# Designing a minibinder against an McjB C-terminal domain protein

The binder covers a surface of strands and loops on the microcin J25-processing protein McjB C-terminal domain-containing protein from Pseudomonadota. The strands offer tyrosine, cysteine and charged side chains, while the loops add small residues and aromatic rings.

Target sequence: MIDRAVIEKIAIACRRGLSSLYGTRGSAFADFPRGACGPASEIVGRLLKEQLHYDGVYVCGCEHPGLPADQSHAWFEVADVLIDITYDQFDGIGLSGWTFARDSGWHGQFTSIERRDGFCIPSGWPCYPYDGYQAALDSLSVT

Starting minibinder, 73 residues: QNLFSFLTEEEAEFLLEILGYDYSPENIDKIIEIFRKYGDNEKELLKELKKYFPDVFTDQIDSAIYYAKRHFQ

Modelled complex:
Amino acid sequence: MIDRAVIEKIAIACRRGLSSLYGTRGSAFADFPRGACGPASEIVGRLLKEQLHYDGVYVCGCEHPGLPADQSHAWFEVADVLIDITYDQFDGIGLSGWTFARDSGWHGQFTSIERRDGFCIPSGWPCYPYDGYQAALDSLSVT
Amino acid sequence: QNLFSFLTEEEAEFLLEILGYDYSPENIDKIIEIFRKYGDNEKELLKELKKYFPDVFTDQIDSAIYYAKRHFQ
């Protein structure tokens, strides 16, 4: 029922759009991808909901053996597809692309997991998700 | 004295946006109080933020601290 190729197209558009905000003063994406795993995952989830009507899960992982002990990471999941457009903030993990099987080897190593069904970006936040959401949406329109 | 001793209301609003909470005066005052008091100890800061904003995930708190350290004066 879900279309992984279209999910990947949206993930690529999100990555390109958010990358364009690098260096933007006052943006949560000023240092993209660093520090942006949460807001990027929310925007991915929002676009998947709005464009495809796919419901998904926001995931926060902690305690990965290959990362510093206090390093957290976030991504989005829809059915058996994991979407992570910010893992490259970490050195040397050997992943490529932005969509993965849900039981991806690297993501499966997080030993502490927080999950939230139906997490969506609240409308009305003046700058944080709006600039990134708009940039990702604009990128999708060109693609 | 810590990095956040002079946190402004506008900066507190930005932190609340990262954490997914509204900009009520109560939330603004609480964010300012917590960051000013615990901002030198990220472990205690995480603990206190989760206590008052219990729906916040760990990565959201980490993002808020990261942005505050990099972008707030």

The binder meets this surface mainly through helix 1, helix 4 and the loop leading into helix 4. Each mutant is made from, and compared with, the parent sequence, meaning the best design so far. All structures and outcomes here are computed predictions, untested by experiment.

## Helix 4 and the loop before it

p.Tyr66Gly: essentially no predicted change in binding. In helix 4, Tyr66 lies against target Asp31, Arg34 and Gly35, whereas glycine makes no lasting contact. Binder Phe14 gains a contact with target Gly26, which may offset some of the loss. The parent keeps Tyr66.

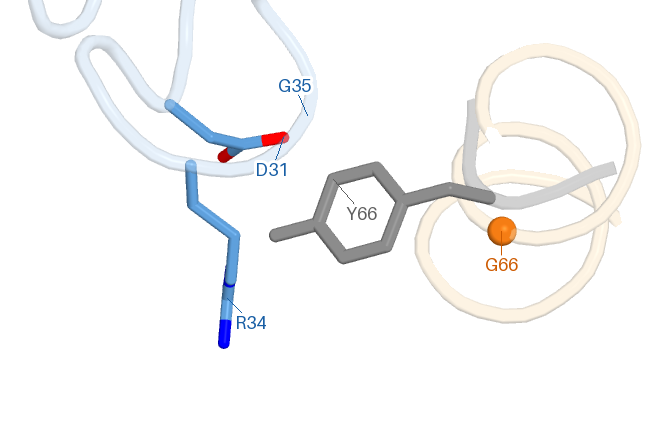
Close-up of p.Tyr66Gly near target Asp31, Arg34 and Gly35, with the old side chain in gray, the new one in orange and target residues in blue. Throughout, dashed lines are the polar contacts of just the one model drawn; the text counts only contacts that most of the models share.

p.Phe57Leu appears to improve predicted binding. In the binder's loop, phenylalanine spreads across target Tyr58, Cys60, Glu114, Arg115 and Arg116. Leucine leaves the arginines, and binder Gln60 gains a hydrogen bond to target Arg116. The smaller hydrophobic side chain may fit the strands more comfortably. This mutant becomes the parent sequence.

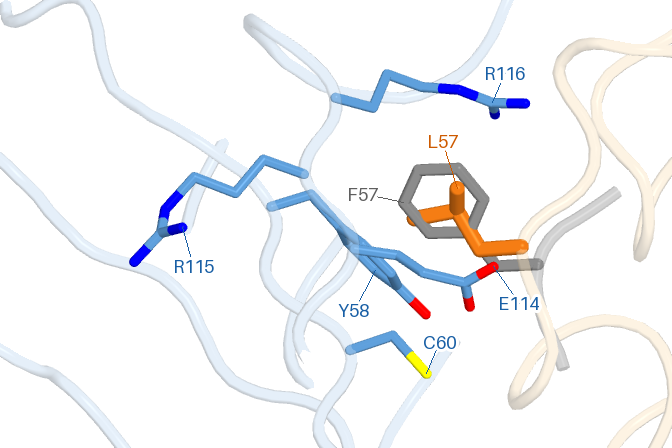
p.Phe57Leu with target Tyr58, Cys60, Glu114, Arg115 and Arg116.

For the p.Thr58Leu mutant, predicted affinity stays about level with the parent. At the start of helix 4, leucine preserves threonine's packing against target Cys62 and its backbone hydrogen bond to target Glu114. The side-chain bond to Glu114 disappears, suggesting that the hydroxyl is dispensable. Thr58 stays.

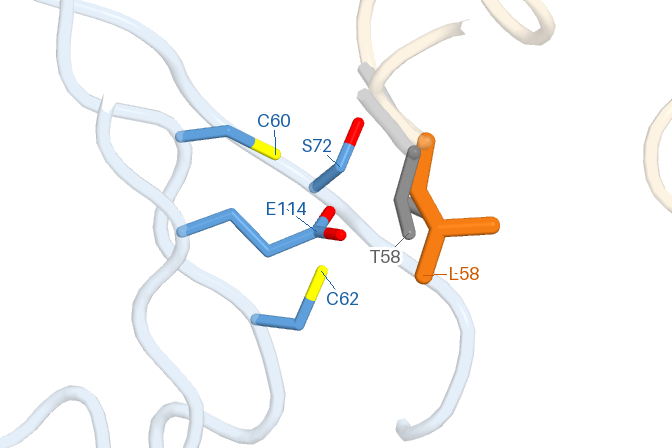
p.Thr58Leu with target Cys60, Cys62, Ser72 and Glu114.

Predicted affinity for the p.Leu57Tyr mutant goes down sharply. Leucine rests against target Tyr58, Cys60 and Glu114, but with tyrosine the binder has no reliable modelled placement. A bulky, hydroxyl-bearing ring may be hard to accommodate here. Leu57 is retained.

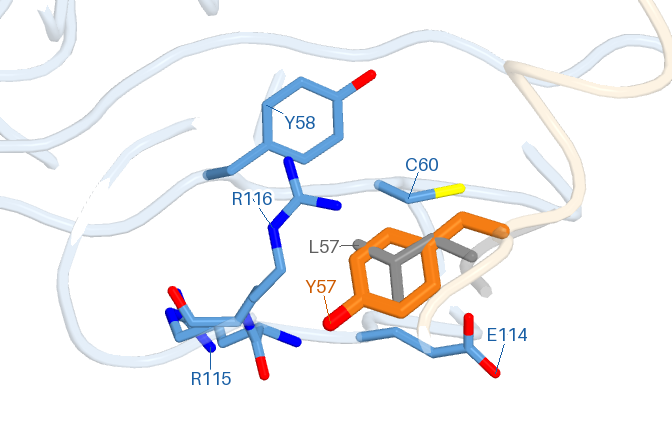
p.Leu57Tyr with target Tyr58, Cys60, Glu114, Arg115 and Arg116.

## Helix 1, loop position 57 and the contacts with target Asp31

The p.Glu17Trp mutant's computed affinity sinks below the parent's. In helix 1, glutamate lies along target Trp125 and Tyr128. Tryptophan keeps Tyr128 but trades Trp125 for target Pro39 and Pro129. A slim, polar side chain may suit this loop better than a large ring, and Glu17 stays.

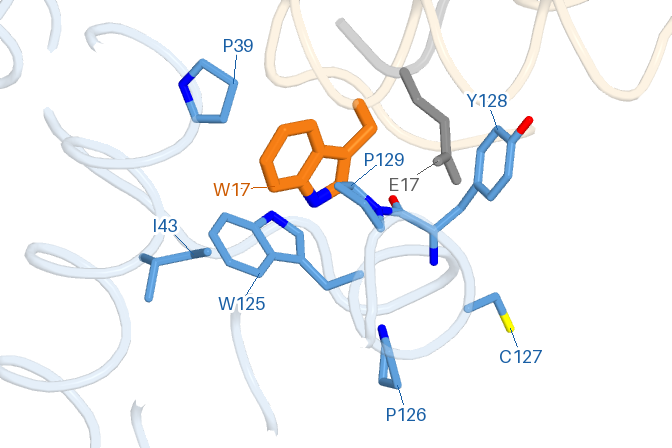
p.Glu17Trp with target Pro39, Trp125, Tyr128 and Pro129.

The p.Leu57Gln mutant is predicted to be a far worse binder than the parent. Leucine's packing against target Tyr58, Cys60 and Glu114 gives way to a complex with no dependable arrangement. Glutamine is similar in size, so its polar amide may be the difficulty on this largely nonpolar patch. The mutation is dropped.

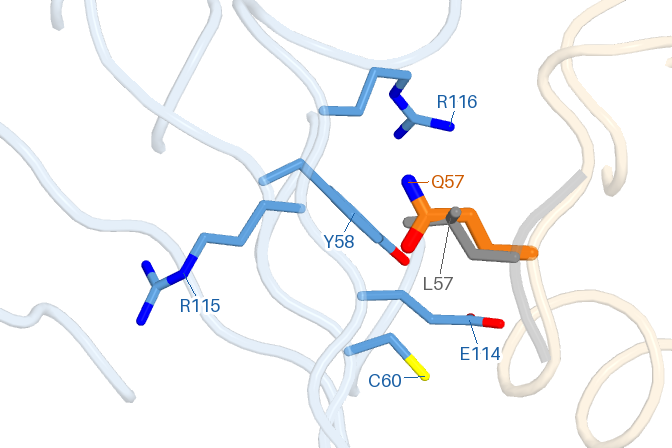
p.Leu57Gln with target Tyr58, Cys60, Glu114, Arg115 and Arg116.

p.Arg70Tyr: a worse binder, by prediction. Near the end of helix 4, arginine lies against target Asp31 and forms a salt bridge with it. Neutral tyrosine cannot pair charges and finds no stable partner, while binder Gln60 loses its bond to target Arg116. These losses plausibly explain the decline. Arg70 remains.

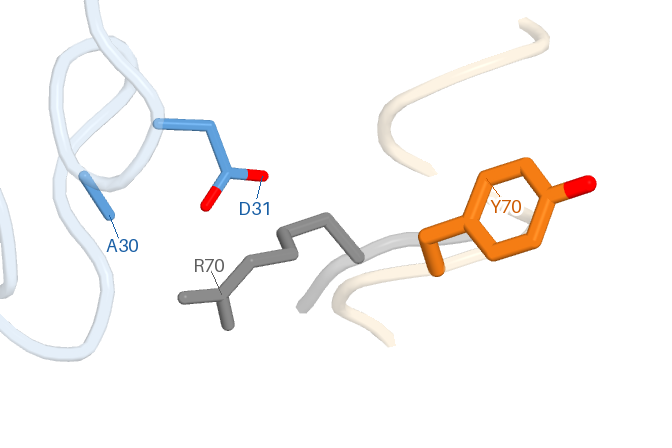
p.Arg70Tyr with target Ala30 and Asp31.

p.Leu57Ile appears to impair predicted binding severely. Isoleucine touches target Tyr58, Cys60 and Glu114 just as leucine does, and binder Leu19 even gains a backbone hydrogen bond to target Arg116. The contacts do not explain the drop, although branching next to the backbone might strain the loop. The parent keeps leucine.

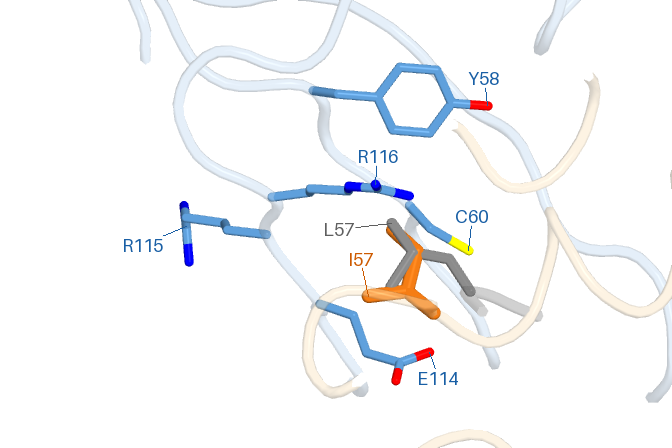
p.Leu57Ile with target Tyr58, Cys60, Glu114, Arg115 and Arg116.

For the p.Glu17Gln mutant, expected affinity stays roughly level. The side chain moves from target Trp125 and Tyr128 to Tyr130. Binder Phe14 picks up target Ser27 and Ala28, and binder Ser63 bonds to the backbone of target Gly35. The negative charge at position 17 thus seems unnecessary, but the parent sequence is unchanged.

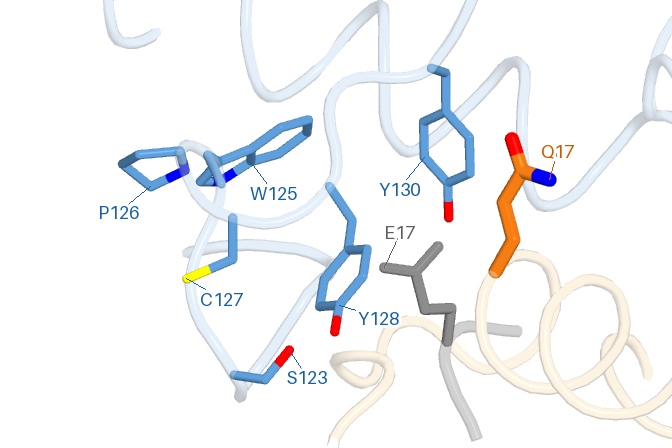
p.Glu17Gln with target Trp125, Tyr128 and Tyr130.

Predicted affinity for the p.Leu57Pro mutant goes down. Proline keeps target Tyr58 and reaches Arg116, but gives up Cys60 and Glu114. Its short, rigid ring may cover the patch less well than leucine, which stays.

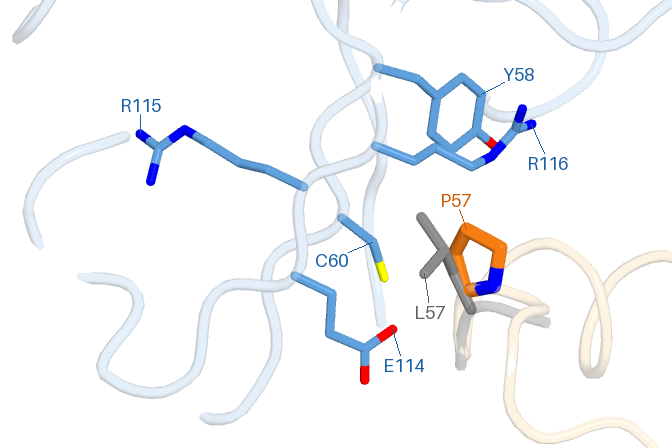
p.Leu57Pro with target Tyr58, Cys60, Glu114, Arg115 and Arg116.

The p.Tyr66Asn mutant's modelled affinity falls below the parent's. In this parent, Tyr66 hydrogen-bonds to target Asp31 and covers Gly35, while asparagine holds neither. Binder Asp55, Tyr67 and Arg70 also lose interactions with target Arg116, Ala28 and Asp31, respectively. Since glycine is tolerated in the starting design, this wider disturbance may matter more than losing the ring. Tyr66 is kept.

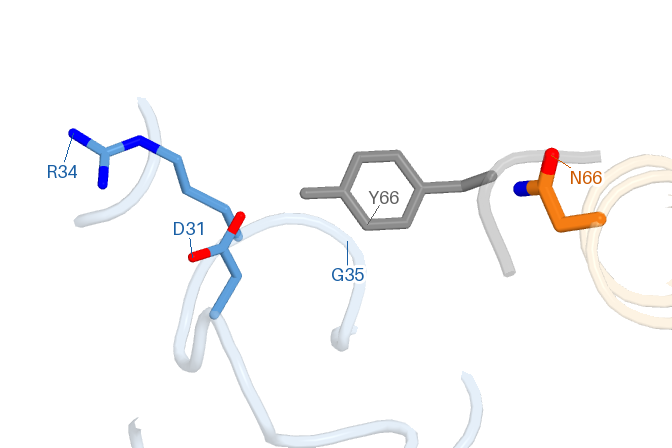
p.Tyr66Asn with target Asp31, Arg34 and Gly35.

## The target's Tyr128 loop and strand surface

The p.Phe14Tyr mutant is predicted to be a better binder than the parent. Either ring, projecting from helix 1, sits against target Cys127 and Tyr128. Elsewhere, binder Gln60 gains target Cys120 and binder Leu57 leaves target Glu114. The added hydroxyl shows no hydrogen bond to the target, so the contacts give no clear reason for the gain. This mutant becomes the parent sequence, carrying both Tyr14 and Leu57.

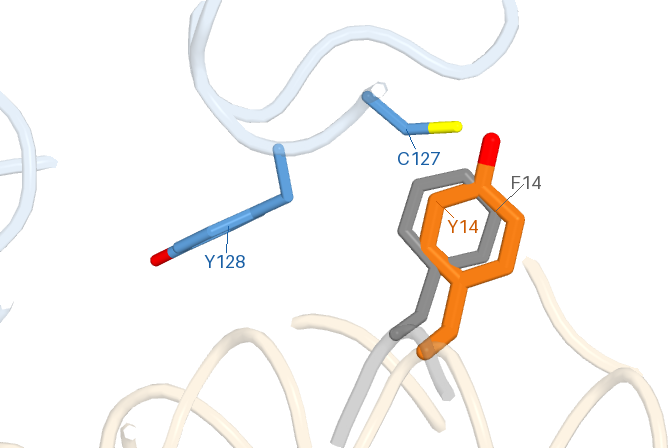
p.Phe14Tyr with target Cys127 and Tyr128.

p.Leu57Phe: a far worse binder in the predictions. Restoring the original ring extends the contacts from target Tyr58 and Cys60 to Glu114, Arg115 and Arg116, but binder Tyr14 loses target Cys127. Extra bulk in the loop may shift the binder as a whole, so touching more residues need not mean fitting better. Leu57 stays.

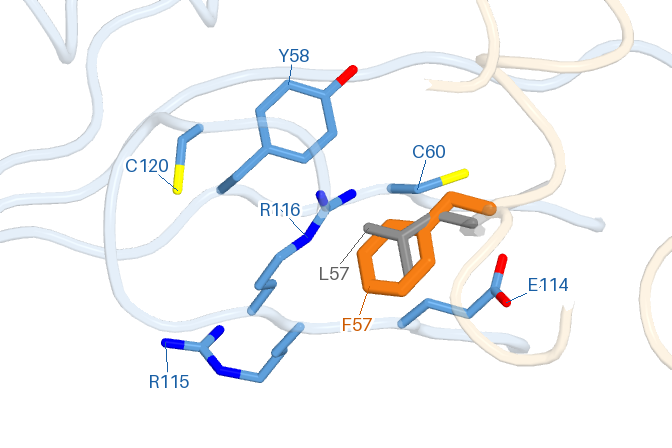
p.Leu57Phe with target Tyr58, Cys60, Glu114, Arg115 and Arg116.

## Polar side chains along helix 4

p.Arg70Lys appears to weaken predicted binding greatly. Lysine preserves the salt bridge to target Asp31 but not the packing against it. Binder Gln60 and His71 lose target Cys120 and Ser27, while binder Tyr23 and Leu57 gain target Pro126 and Glu114. Together with the tyrosine result, this suggests that arginine's broad, flat guanidinium matters beyond its charge. Arg70 is retained.

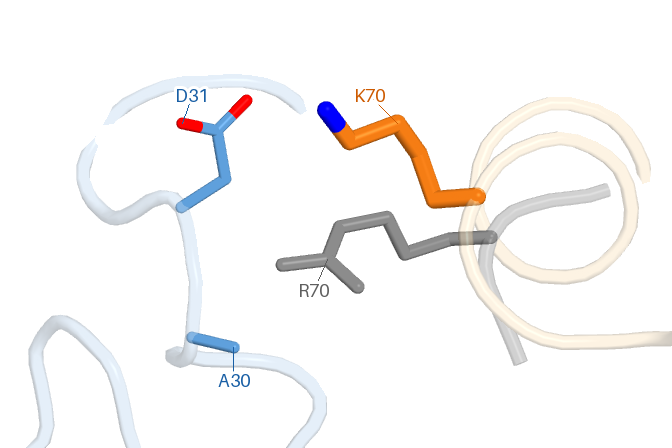
p.Arg70Lys with target Ala30 and Asp31.

For the p.Asp59Asn mutant, computed affinity stays about level. Both side chains hydrogen-bond to target Tyr58 and lie against Cys60 and Ala74. Asparagine adds bonds to target Ser72 and the Gly38 backbone, but stops packing against Tyr58, and binder Gln60 loses target Cys120. Hydrogen bonding seems to matter more than charge here. The parent keeps Asp59.

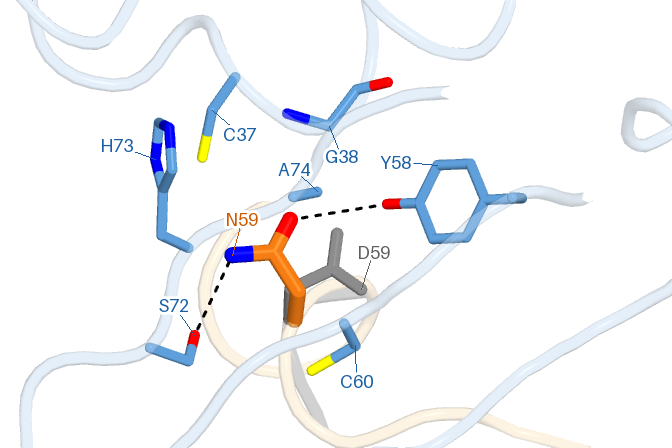
p.Asp59Asn with target Gly38, Tyr58, Cys60, Ser72 and Ala74.

Predicted affinity for the p.His71Asn mutant goes down. Histidine touches target Gly26 and hydrogen-bonds to the Ser27 backbone. Asparagine keeps only the Gly26 contact, perhaps because it is too short to make that bond. Binder Tyr67 and Gln60 also lose target Gly26 and Cys120. His71 stays.

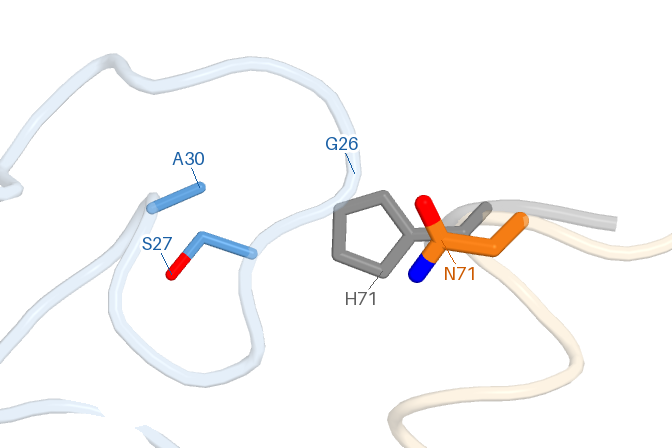
p.His71Asn with target Gly26, Ser27 and Ala30.

## What this surface asks of a binder

The best design overall is p.Phe14Tyr/p.Phe57Leu. It is predicted to bind far better than the starting sequence, and its interface is modelled with confidence.

Final sequence: QNLFSFLTEEEAEYLLEILGYDYSPENIDKIIEIFRKYGDNEKELLKELKKYFPDVLTDQIDSAIYYAKRHFQ

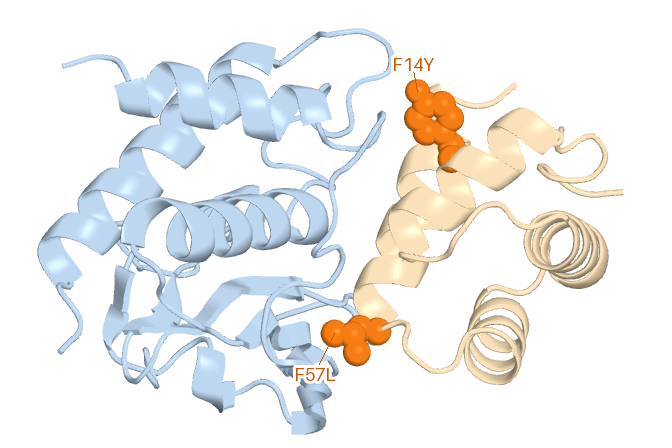
The whole final complex, with the target in pale blue, the binder in pale orange and the p.Phe14Tyr/p.Phe57Leu side chains as orange spheres.

The predictions favor leucine at binder position 57, against target Tyr58 and Cys60. Aromatic rings, glutamine, proline and even isoleucine all fare worse there. Against the target's Cys127 and Tyr128 loop, they favor tyrosine over phenylalanine at binder position 14, and glutamate or glutamine over tryptophan at 17.

Along helix 4, the predictions favor Arg70 against target Asp31, with neither lysine nor tyrosine as a substitute, and His71 over asparagine beside the target's Ser27 backbone. Binder position 58 accepts threonine or leucine, and 59 accepts aspartate or asparagine. At 66, tyrosine is a reasonable choice and asparagine is best avoided, although glycine is tolerated in the starting design.

Binder Ile18, Lys50, Asp55, Gln60, Asp62 and Tyr67 also contact the target, but their preferences are untested. Across the tested positions, the predictions reward the particular shape of a side chain, and matching only its charge or hydrophobicity is often not enough.